Refining a nanobody against a STAS/SEC14 domain-containing protein

The surface this nanobody covers is mostly helical. It combines a stretch of hydrophobic side chains, including tyrosine, methionine and leucine, with a more polar edge that carries an aspartate. It belongs to a STAS/SEC14 domain-containing protein from unclassified Betaproteobacteria. All structures and binding outcomes described here are computed, not measured.

Target sequence: MTFDLVWRKRGLVIHFKGVVDGKTLLSATYAVQSDKRFDELLYMVADYTDCSEFSASGIDLDQTIAMTIASSLTNAKFRLARVSTNPQVIAAADGYAAMPLNAFTVHTFPTLETAFEWLGVENL

Starting nanobody: QVQLVESGGGLVQAGGSLRLSCAASGSTGRIVIMGWYRQAPGKQRELVAAIRGETKKAYADSVKGRFTLSRDNAKNTVYLQMNSLKPEDTAVYYCNVFSLDLYWGQGTQVTVSS

Predicted structure:
Amino acid sequence: MTFDLVWRKRGLVIHFKGVVDGKTLLSATYAVQSDKRFDELLYMVADYTDCSEFSASGIDLDQTIAMTIASSLTNAKFRLARVSTNPQVIAAADGYAAMPLNAFTVHTFPTLETAFEWLGVENL
Amino acid sequence: QVQLVESGGGLVQAGGSLRLSCAASGSTGRIVIMGWYRQAPGKQRELVAAIRGETKKAYADSVKGRFTLSRDNAKNTVYLQMNSLKPEDTAVYYCNVFSLDLYWGQGTQVTVSS
Repeated sequence: MTFDLVWRKRGLVIHFKGVVDGKTLLSATYAVQSDKRFDELLYMVADYTDCSEFSASGIDLDQTIAMTIASSLTNAKFRLARVSTNPQVIAAADGYAAMPLNAFTVHTFPTLETAFEWLGVENL
Repeated sequence: QVQLVESGGGLVQAGGSLRLSCAASGSTGRIVIMGWYRQAPGKQRELVAAIRGETKKAYADSVKGRFTLSRDNAKNTVYLQMNSLKPEDTAVYYCNVFSLDLYWGQGTQVTVSS
């Protein structure tokens, strides 16, 4: 398994590990969004700190972003923090900025500490 | 494996109506989201309407009040009722299903003449 989920009261942290490709992103998205707790989330943290390679691109990445945006339309207060210093992961955030129908806020941070500070919640 | 069967597209005069349908079959698992996207020539594919679970619906601002999405869970089928159609609605409409994987239909052309 190339990701771990850490559920909090109204939050979720996803820890990606190793190689993250389009299939990994879709699997993580399905695991999160099929869970009953998803509809009550206020925030999610996508942590890529332990990601050694990010190879999600093209159609797979665009589809994952579109599904995340579509699912978040049911919760307008939802915020997504992405944690990475990997240029490929950082560049993938452009897909969220390009979506005109997003109902939530997405930002990328270099560390978990800065991500939790932005979210206003306690660190792990 | 999920198979999607789309129907209902065509040519219609501005102000008219069309109803699109999309039936999902096969090894669907838990379907998280069903919906419709569209792509006009020279534009990016955009979300038109989606339903999450049984009741949570979202619509693009450009179609709110004119388009209605409904779902028949017994048939794993979604319907998009498109009323008060405008030339700007002309596009290829794609059914989309998110379950264990992400599935797209082949697309159906909707053409709205002025």

Residues are numbered sequentially along each chain, not by an antibody scheme. In the starting model, the binder's CDR1 loop lies against target Tyr30, Gln33 and Ser34, CDR2 reaches target Asp39 and Thr74, and CDR3 covers target Leu26, Tyr30 and Met67. Each step makes substitutions in the parent sequence, the best nanobody so far, and is judged against it.

Step 1 is Val32→Tyr/Leu100→Tyr. The valine, in CDR1, rests against target Tyr30, Gln33 and Ser34, and the leucine, in CDR3, meets the same tyrosine. The variant is a far poorer predicted binder and is dropped. The model cannot place it reliably on the target; two added aromatic rings may crowd the space around target Tyr30.

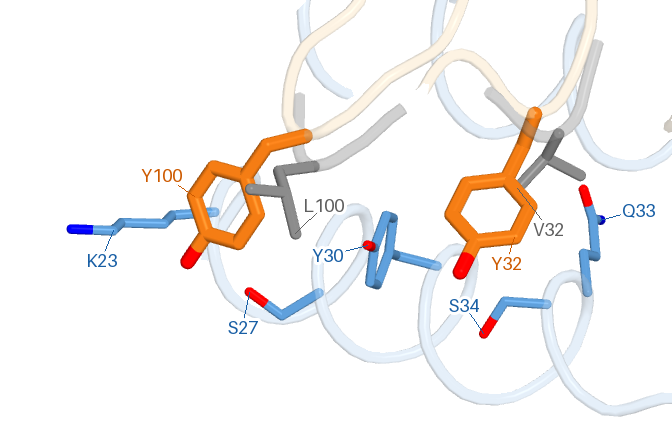
Val32→Tyr/Leu100→Tyr near target Tyr30, Gln33 and Ser34, with old side chains gray, new ones orange and target residues blue. Dashes in these pictures mark polar contacts in a single prediction; the text goes by what most predictions agree on, which may be fewer bonds.

Step 2 makes Ala58→Ser/Ser99→Lys. The CDR2 alanine contacts target Leu73, while the CDR3 serine only grazes target Tyr30. By the model, this sequence is far less likely to bind, so the parent stays. No dependable complex emerges to explain the loss. A hydroxyl may suit the nonpolar leucine poorly, or the long, charged lysine may disturb CDR3.

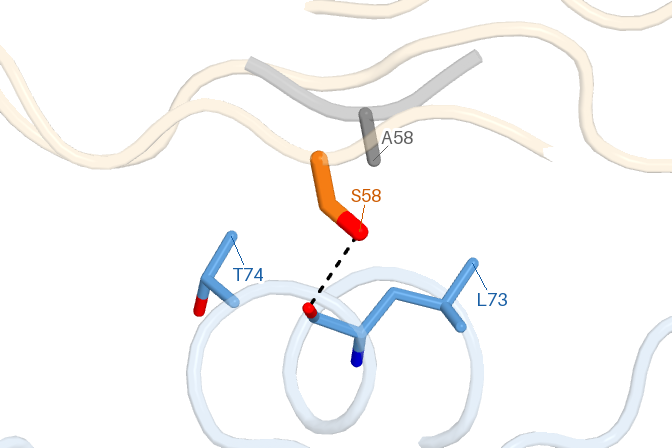
Ala58→Ser beside target Leu73 and Thr74.

Step 3 changes CDR2 with Arg52→Leu/Lys56→Tyr. The arginine forms a salt bridge with target Asp39, hydrogen-bonds to the backbone of target Gln33, and touches target Phe38 and Thr74. The lysine lies along target Asp39 and Thr74. The result is a much poorer predicted binder and is not kept. Its placement is uncertain, but removing two positive charges beside an aspartate is a plausible cause.

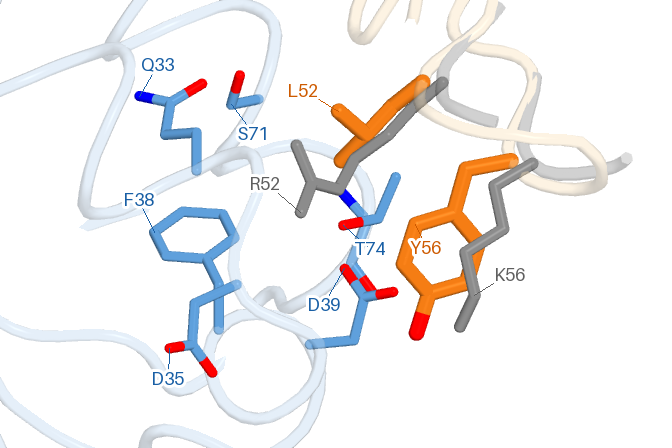
Arg52→Leu/Lys56→Tyr, overlaid on the parent's pose, with target Gln33, Phe38, Asp39 and Thr74.

In step 4, Leu100→Tyr/Asp101→Trp replaces the leucine on target Tyr30 and an aspartate that pairs with target Lys23. The model finds the variant less likely to bind, and the parent stands. There is no trustworthy structure to inspect, so either the added bulk or the missing charge could be responsible.

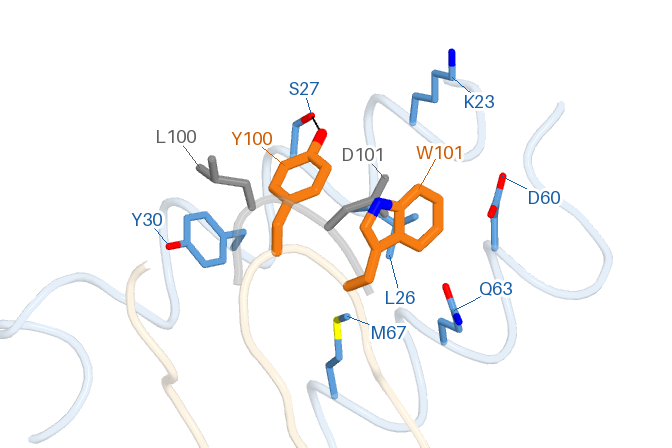
Leu100→Tyr/Asp101→Trp near target Lys23, Leu26 and Tyr30.

Step 5 combines Arg52→Leu/Phe98→Met/Leu100→Ile. In the parent, the arginine pairs with target Asp39, the CDR3 phenylalanine sits against target Thr29, Tyr30 and Met67, and the leucine touches target Tyr30. This is a far poorer predicted binder, and it is set aside. Its contacts cannot be read with confidence. Leucine offers none of arginine's polar side-chain interactions, and flexible methionine may be a weak stand-in for a flat ring.

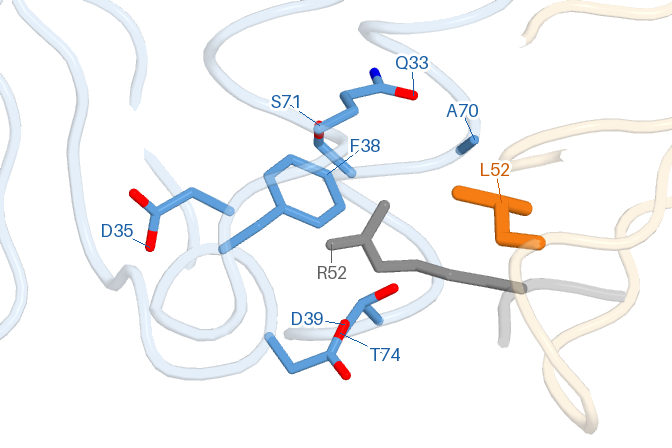
Arg52→Leu among target Gln33, Phe38, Asp39 and Thr74.

Step 6 is Arg30→Asp/Phe98→Tyr. This CDR1 arginine hydrogen-bonds through its backbone to target Tyr30 and also bonds to the backbone of target Ser34; the phenylalanine lies on target Thr29, Tyr30 and Met67. The variant is less likely to bind, by the model, and is discarded. With its position unresolved, the charge reversal and the burial of a new hydroxyl both remain possible reasons.

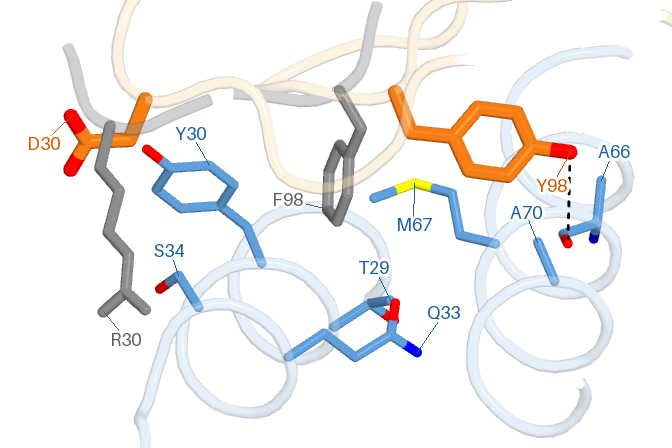
Arg30→Asp/Phe98→Tyr with target Thr29, Tyr30, Ser34 and Met67.

Step 7 makes Arg30→Lys/Leu102→Ile. The arginine bonds to target Tyr30 and Ser34, and the CDR3 leucine contacts target Leu26, Gln63 and Met67. The variant is a far better predicted binder and becomes the parent sequence. Both new residues keep their predecessors' contacts. Elsewhere, binder Arg52 shifts from target Thr74 to Ser71, and binder Tyr37 leaves target Ala66. These small changes do not explain so large a gain, though the beta-branched isoleucine may fit or steady CDR3 better.

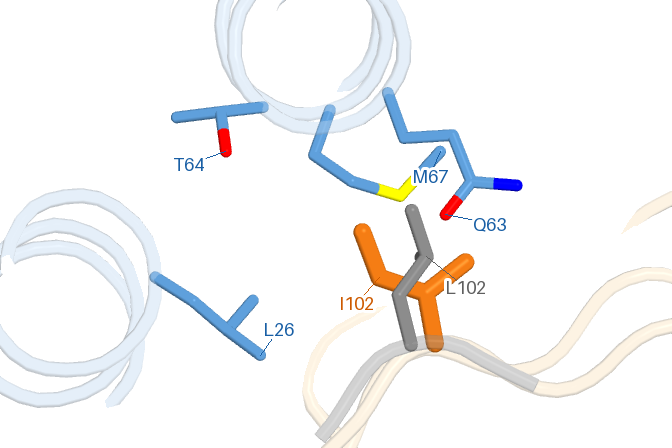
Leu102→Ile against target Leu26, Gln63 and Met67.

Step 8 introduces Arg52→Lys/Asp101→Gln. The arginine engages target Gln33, Phe38, Asp39 and Ser71, whereas the aspartate now only brushes target Leu26. By the model, the variant is far less likely to bind, and the parent is retained. No reliable arrangement is found. Lysine keeps the positive charge, so the result hints that arginine's flat, hydrogen-bonding guanidinium group matters too, although the glutamine may contribute to the loss.

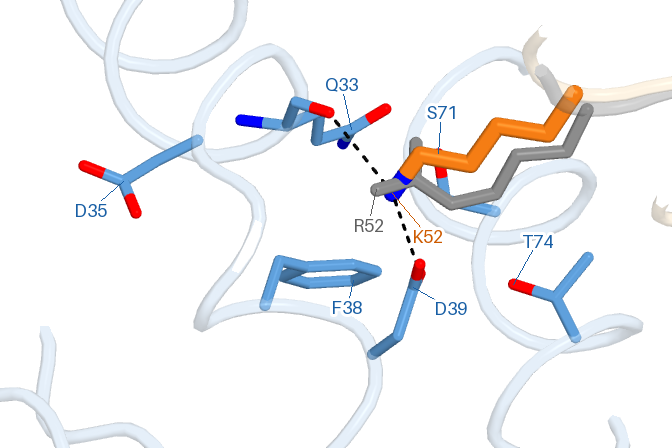
Arg52→Lys near target Gln33, Phe38, Asp39 and Ser71.

Step 9 spans all three loops with Ile33→Leu/Lys56→Gln/Phe98→Ser. The isoleucine touches target Ala70 and Ser71, the lysine now forms a salt bridge with target Asp39, and the phenylalanine covers target Leu26, Thr29, Tyr30 and Met67. A much poorer predicted binder results, and it is dropped. The complex is ill defined. Trading the ring for serine probably leaves a hydrophobic gap, and glutamine cannot supply the charge.

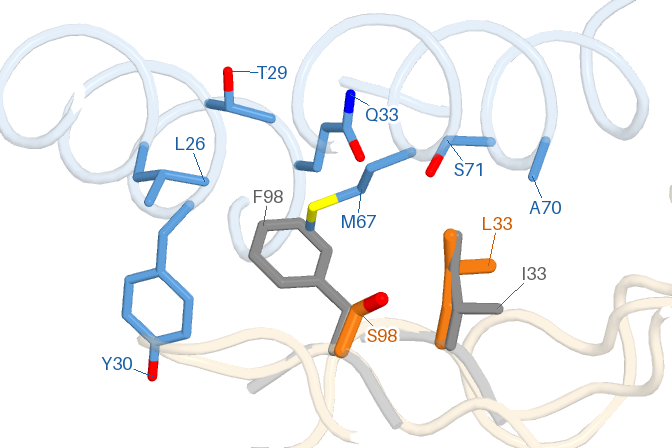
Ile33→Leu/Phe98→Ser with target Tyr30, Met67, Ala70 and Ser71.

In step 10, Val32→Tyr/Arg52→Asn replaces the valine on target Tyr30, Gln33 and Ser34 and the arginine paired with target Asp39. The model rates this sequence far less likely to bind, leaving the parent in place. It has no settled position on the target. Asparagine is short and neutral, and tyrosine may be too large for the valine's site, as step 1 also suggests.

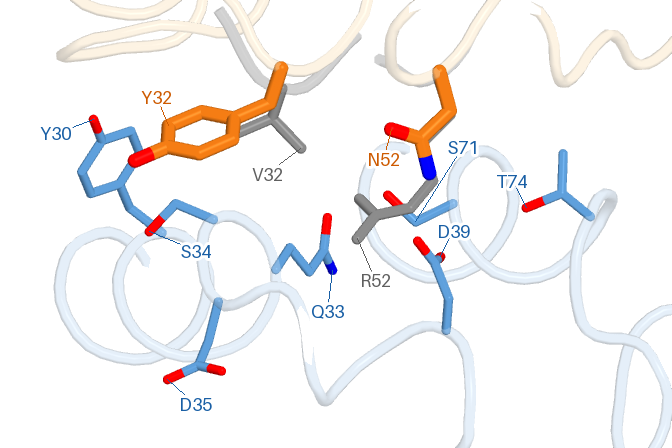
Val32→Tyr/Arg52→Asn, overlaid on the parent's pose, with target Tyr30, Gln33, Ser34 and Asp39.

Step 11 is Gly29→Tyr/Lys56→Arg/Lys57→Thr. The CDR1 glycine makes no steady contact, binder Lys56 pairs with target Asp39 and touches target Thr74, and binder Lys57 just reaches that threonine. This is a better predicted binder, and all three substitutions are carried forward. The new arginine keeps the salt bridge, the tyrosine grazes target Tyr30, and the new threonine skims target Leu73 and Thr74. Binder Arg52 exchanges its hydrogen bond to target Gln33 for bonds to target Thr74 and Asn75. Arginine at position 56 may engage the carboxylate more effectively than lysine, but its effect is not isolated.

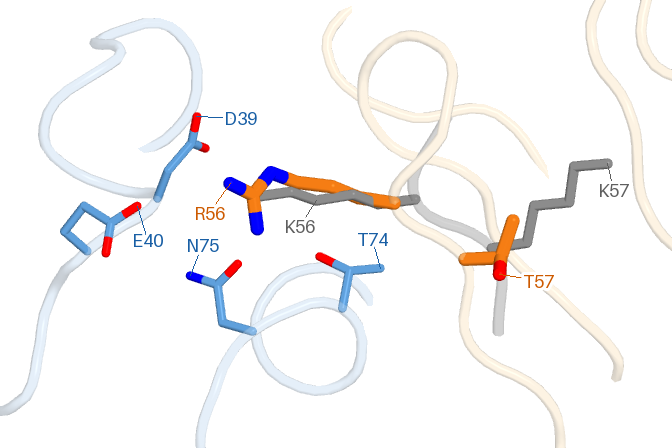
Lys56→Arg/Lys57→Thr beside target Asp39, Thr74 and Asn75.

Step 12 makes Tyr29→Lys/Val32→Gly/Leu100→Pro. All three old residues meet target Tyr30, the tyrosine only lightly, and the valine also contacts target Gln33 and Ser34. The variant is less likely to bind, by the model, and is not adopted. Proline still rests on target Tyr30 and lysine brushes it, but glycine retains little of the valine's packing. Binder Lys30 also loses its bond to target Ser34, and binder Ile33 and Leu47 give up some packing. The valine may help seat CDR1 against the helix.

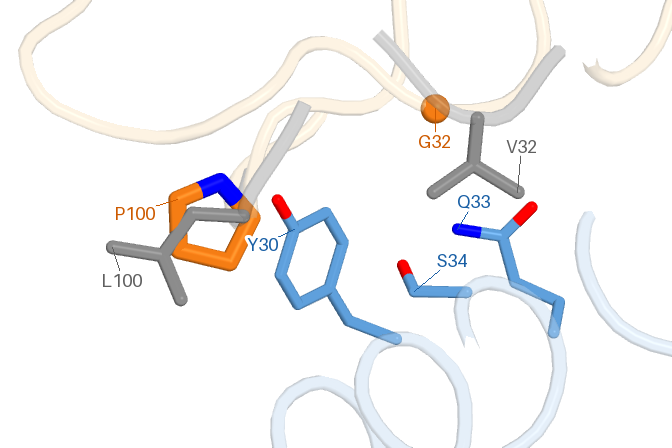
Val32→Gly/Leu100→Pro near target Tyr30, Gln33 and Ser34.

Step 13, Lys30→Arg/Arg56→Lys, restores two starting residues. The parent's lysine bonds to target Tyr30 and Ser34, and its arginine pairs with target Asp39. The outcome is a far poorer predicted binder, so the parent stays. Binder Arg30 makes the same hydrogen bonds, but binder Lys56 touches target Asp39 without a salt bridge, and binder Arg52 returns to its earlier hydrogen bond. Net charge is unchanged, so side-chain geometry probably matters, in line with steps 7 and 11.

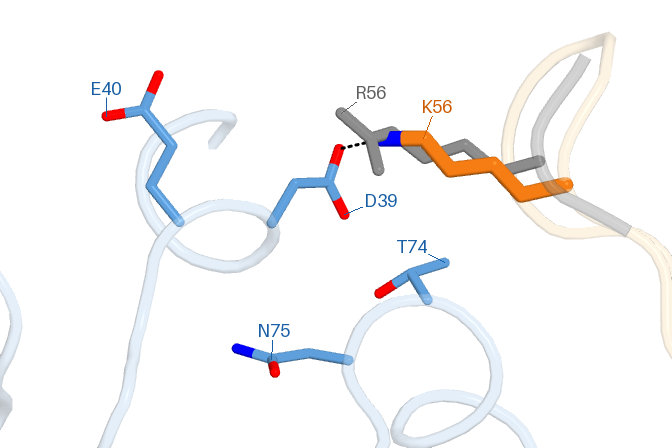
Arg56→Lys beside target Asp39, Glu40 and Thr74.

Step 14 introduces Thr55→Asp/Leu100→Gly. The CDR2 threonine has no lasting contact with the target, and the leucine lies on target Tyr30. By the model, this sequence is more likely to bind, and it becomes the parent. The aspartate makes no steady contact either, and glycine only skims target Leu26 and Tyr30. However, binder Tyr29 now settles on target Tyr30, binder Arg56 reaches target Thr74, and binder Arg52 switches back to the backbone of target Gln33. Removing the leucine may let neighboring residues fit better, though the aspartate could act indirectly.

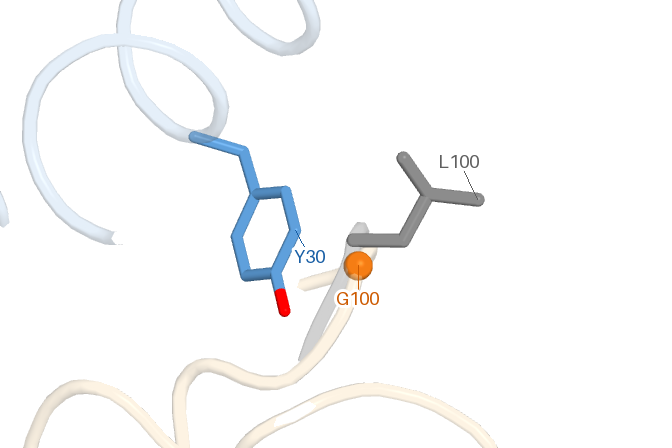
Leu100→Gly next to target Tyr30.

Step 15 is Arg56→Ala/Gly100→Leu. The arginine pairs with target Asp39 and touches target Thr74, while the glycine makes only faint contact with target Leu26 and Tyr30. The variant is a much poorer predicted binder and is discarded. Alanine keeps the threonine contact but loses the aspartate, and leucine again lies on target Tyr30. The missing salt bridge is a likely cause, perhaps compounded by undoing the glycine substitution.

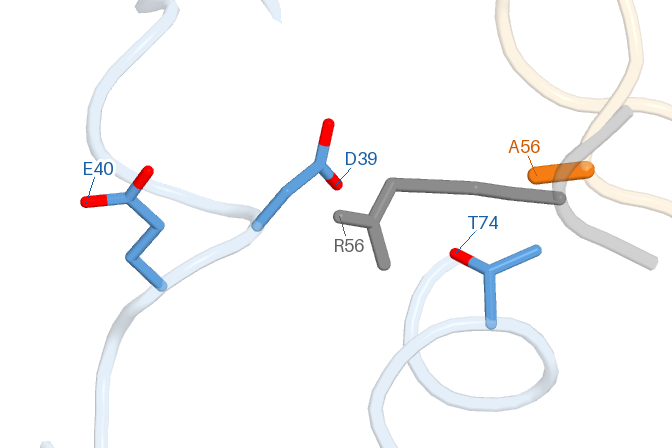
Arg56→Ala with target Asp39, Glu40 and Thr74.

In step 16, Arg52→Ser/Gly100→Ile replaces the arginine that engages target Gln33, Phe38, Asp39 and Ser71, and the glycine near target Tyr30. The model finds it far less likely to bind, and the parent is kept. Isoleucine contacts target Tyr30, but serine has no steady hold on the target, and binder Glu54 now lies against target Asp39. An attraction thus appears to give way to repulsion between like charges.

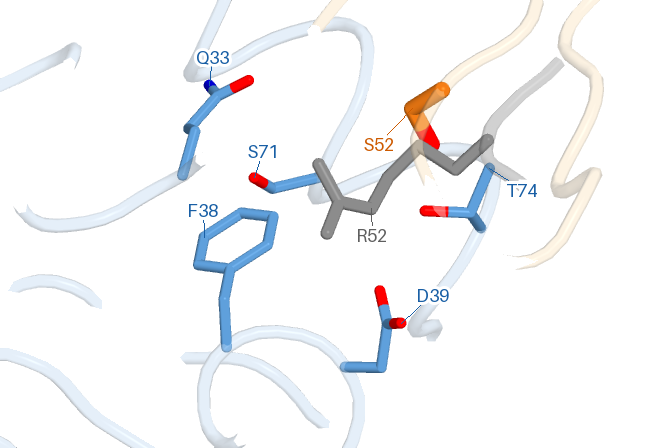
Arg52→Ser among target Gln33, Phe38, Asp39 and Ser71.

Step 17 makes Ala50→Ile/Arg52→His/Arg56→Asn, all in CDR2. The alanine lightly touches target Ala70, and both arginines pair with target Asp39. This is a far poorer predicted binder and is not carried forward. The model offers no credible complex. Neither histidine nor asparagine is likely to replace the salt bridges, and isoleucine may crowd the target helix.

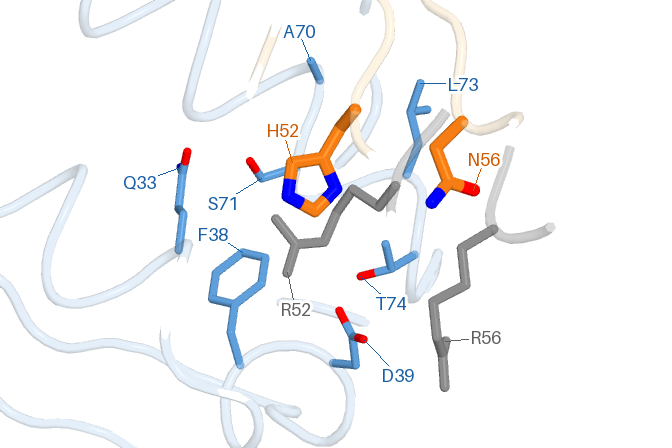
Arg52→His/Arg56→Asn near target Phe38, Asp39 and Thr74.

The best design is the one from step 14, a far better predicted binder than the start, with a confidently modelled interface. It carries Gly29→Tyr/Arg30→Lys/Thr55→Asp/Lys56→Arg/Lys57→Thr/Leu100→Gly/Leu102→Ile.

Final nanobody: QVQLVESGGGLVQAGGSLRLSCAASGSTYKIVIMGWYRQAPGKQRELVAAIRGEDRTAYADSVKGRFTLSRDNAKNTVYLQMNSLKPEDTAVYYCNVFSGDIYWGQGTQVTVSS

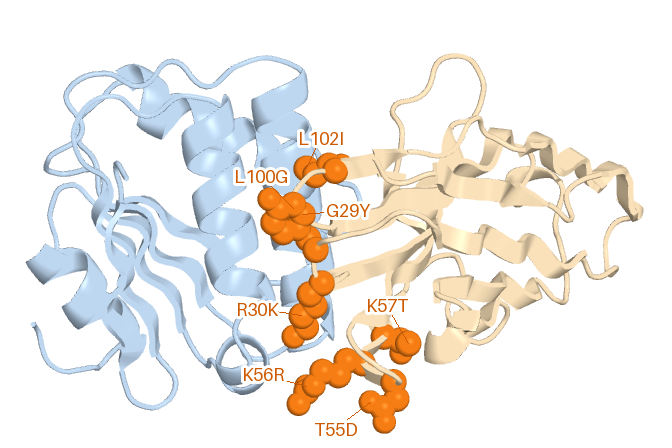
The final complex, with the target pale blue, the binder pale orange and the side chains that differ from the start as orange spheres.

At this target's polar edge, the predictions favor arginine at binder positions 52 and 56, both paired with target Asp39. Every variant lacking binder Arg52 is far less likely to bind, by the model, even with lysine in its place. On the hydrophobic stretch, they favor binder Phe98 and Ile102 over target Leu26 and Met67, and the compact, branched binder Val32 and Ile33 against target Tyr30 and Ala70, respectively. The binder's framework extends the interface, with Leu47 and Ala60 on target Leu101 and with its Trp104 on target Gln63. Around target Tyr30, the preferred binder combination is Tyr29, Lys30 and Gly100.

The predictions disfavor removing positive charge near target Asp39, replacing the ring of binder Phe98, changing binder Val32 to tyrosine or glycine, and adding bulk at binder position 100. Because every step changes several residues together, these preferences are firmest where different combinations agree, above all at binder position 52.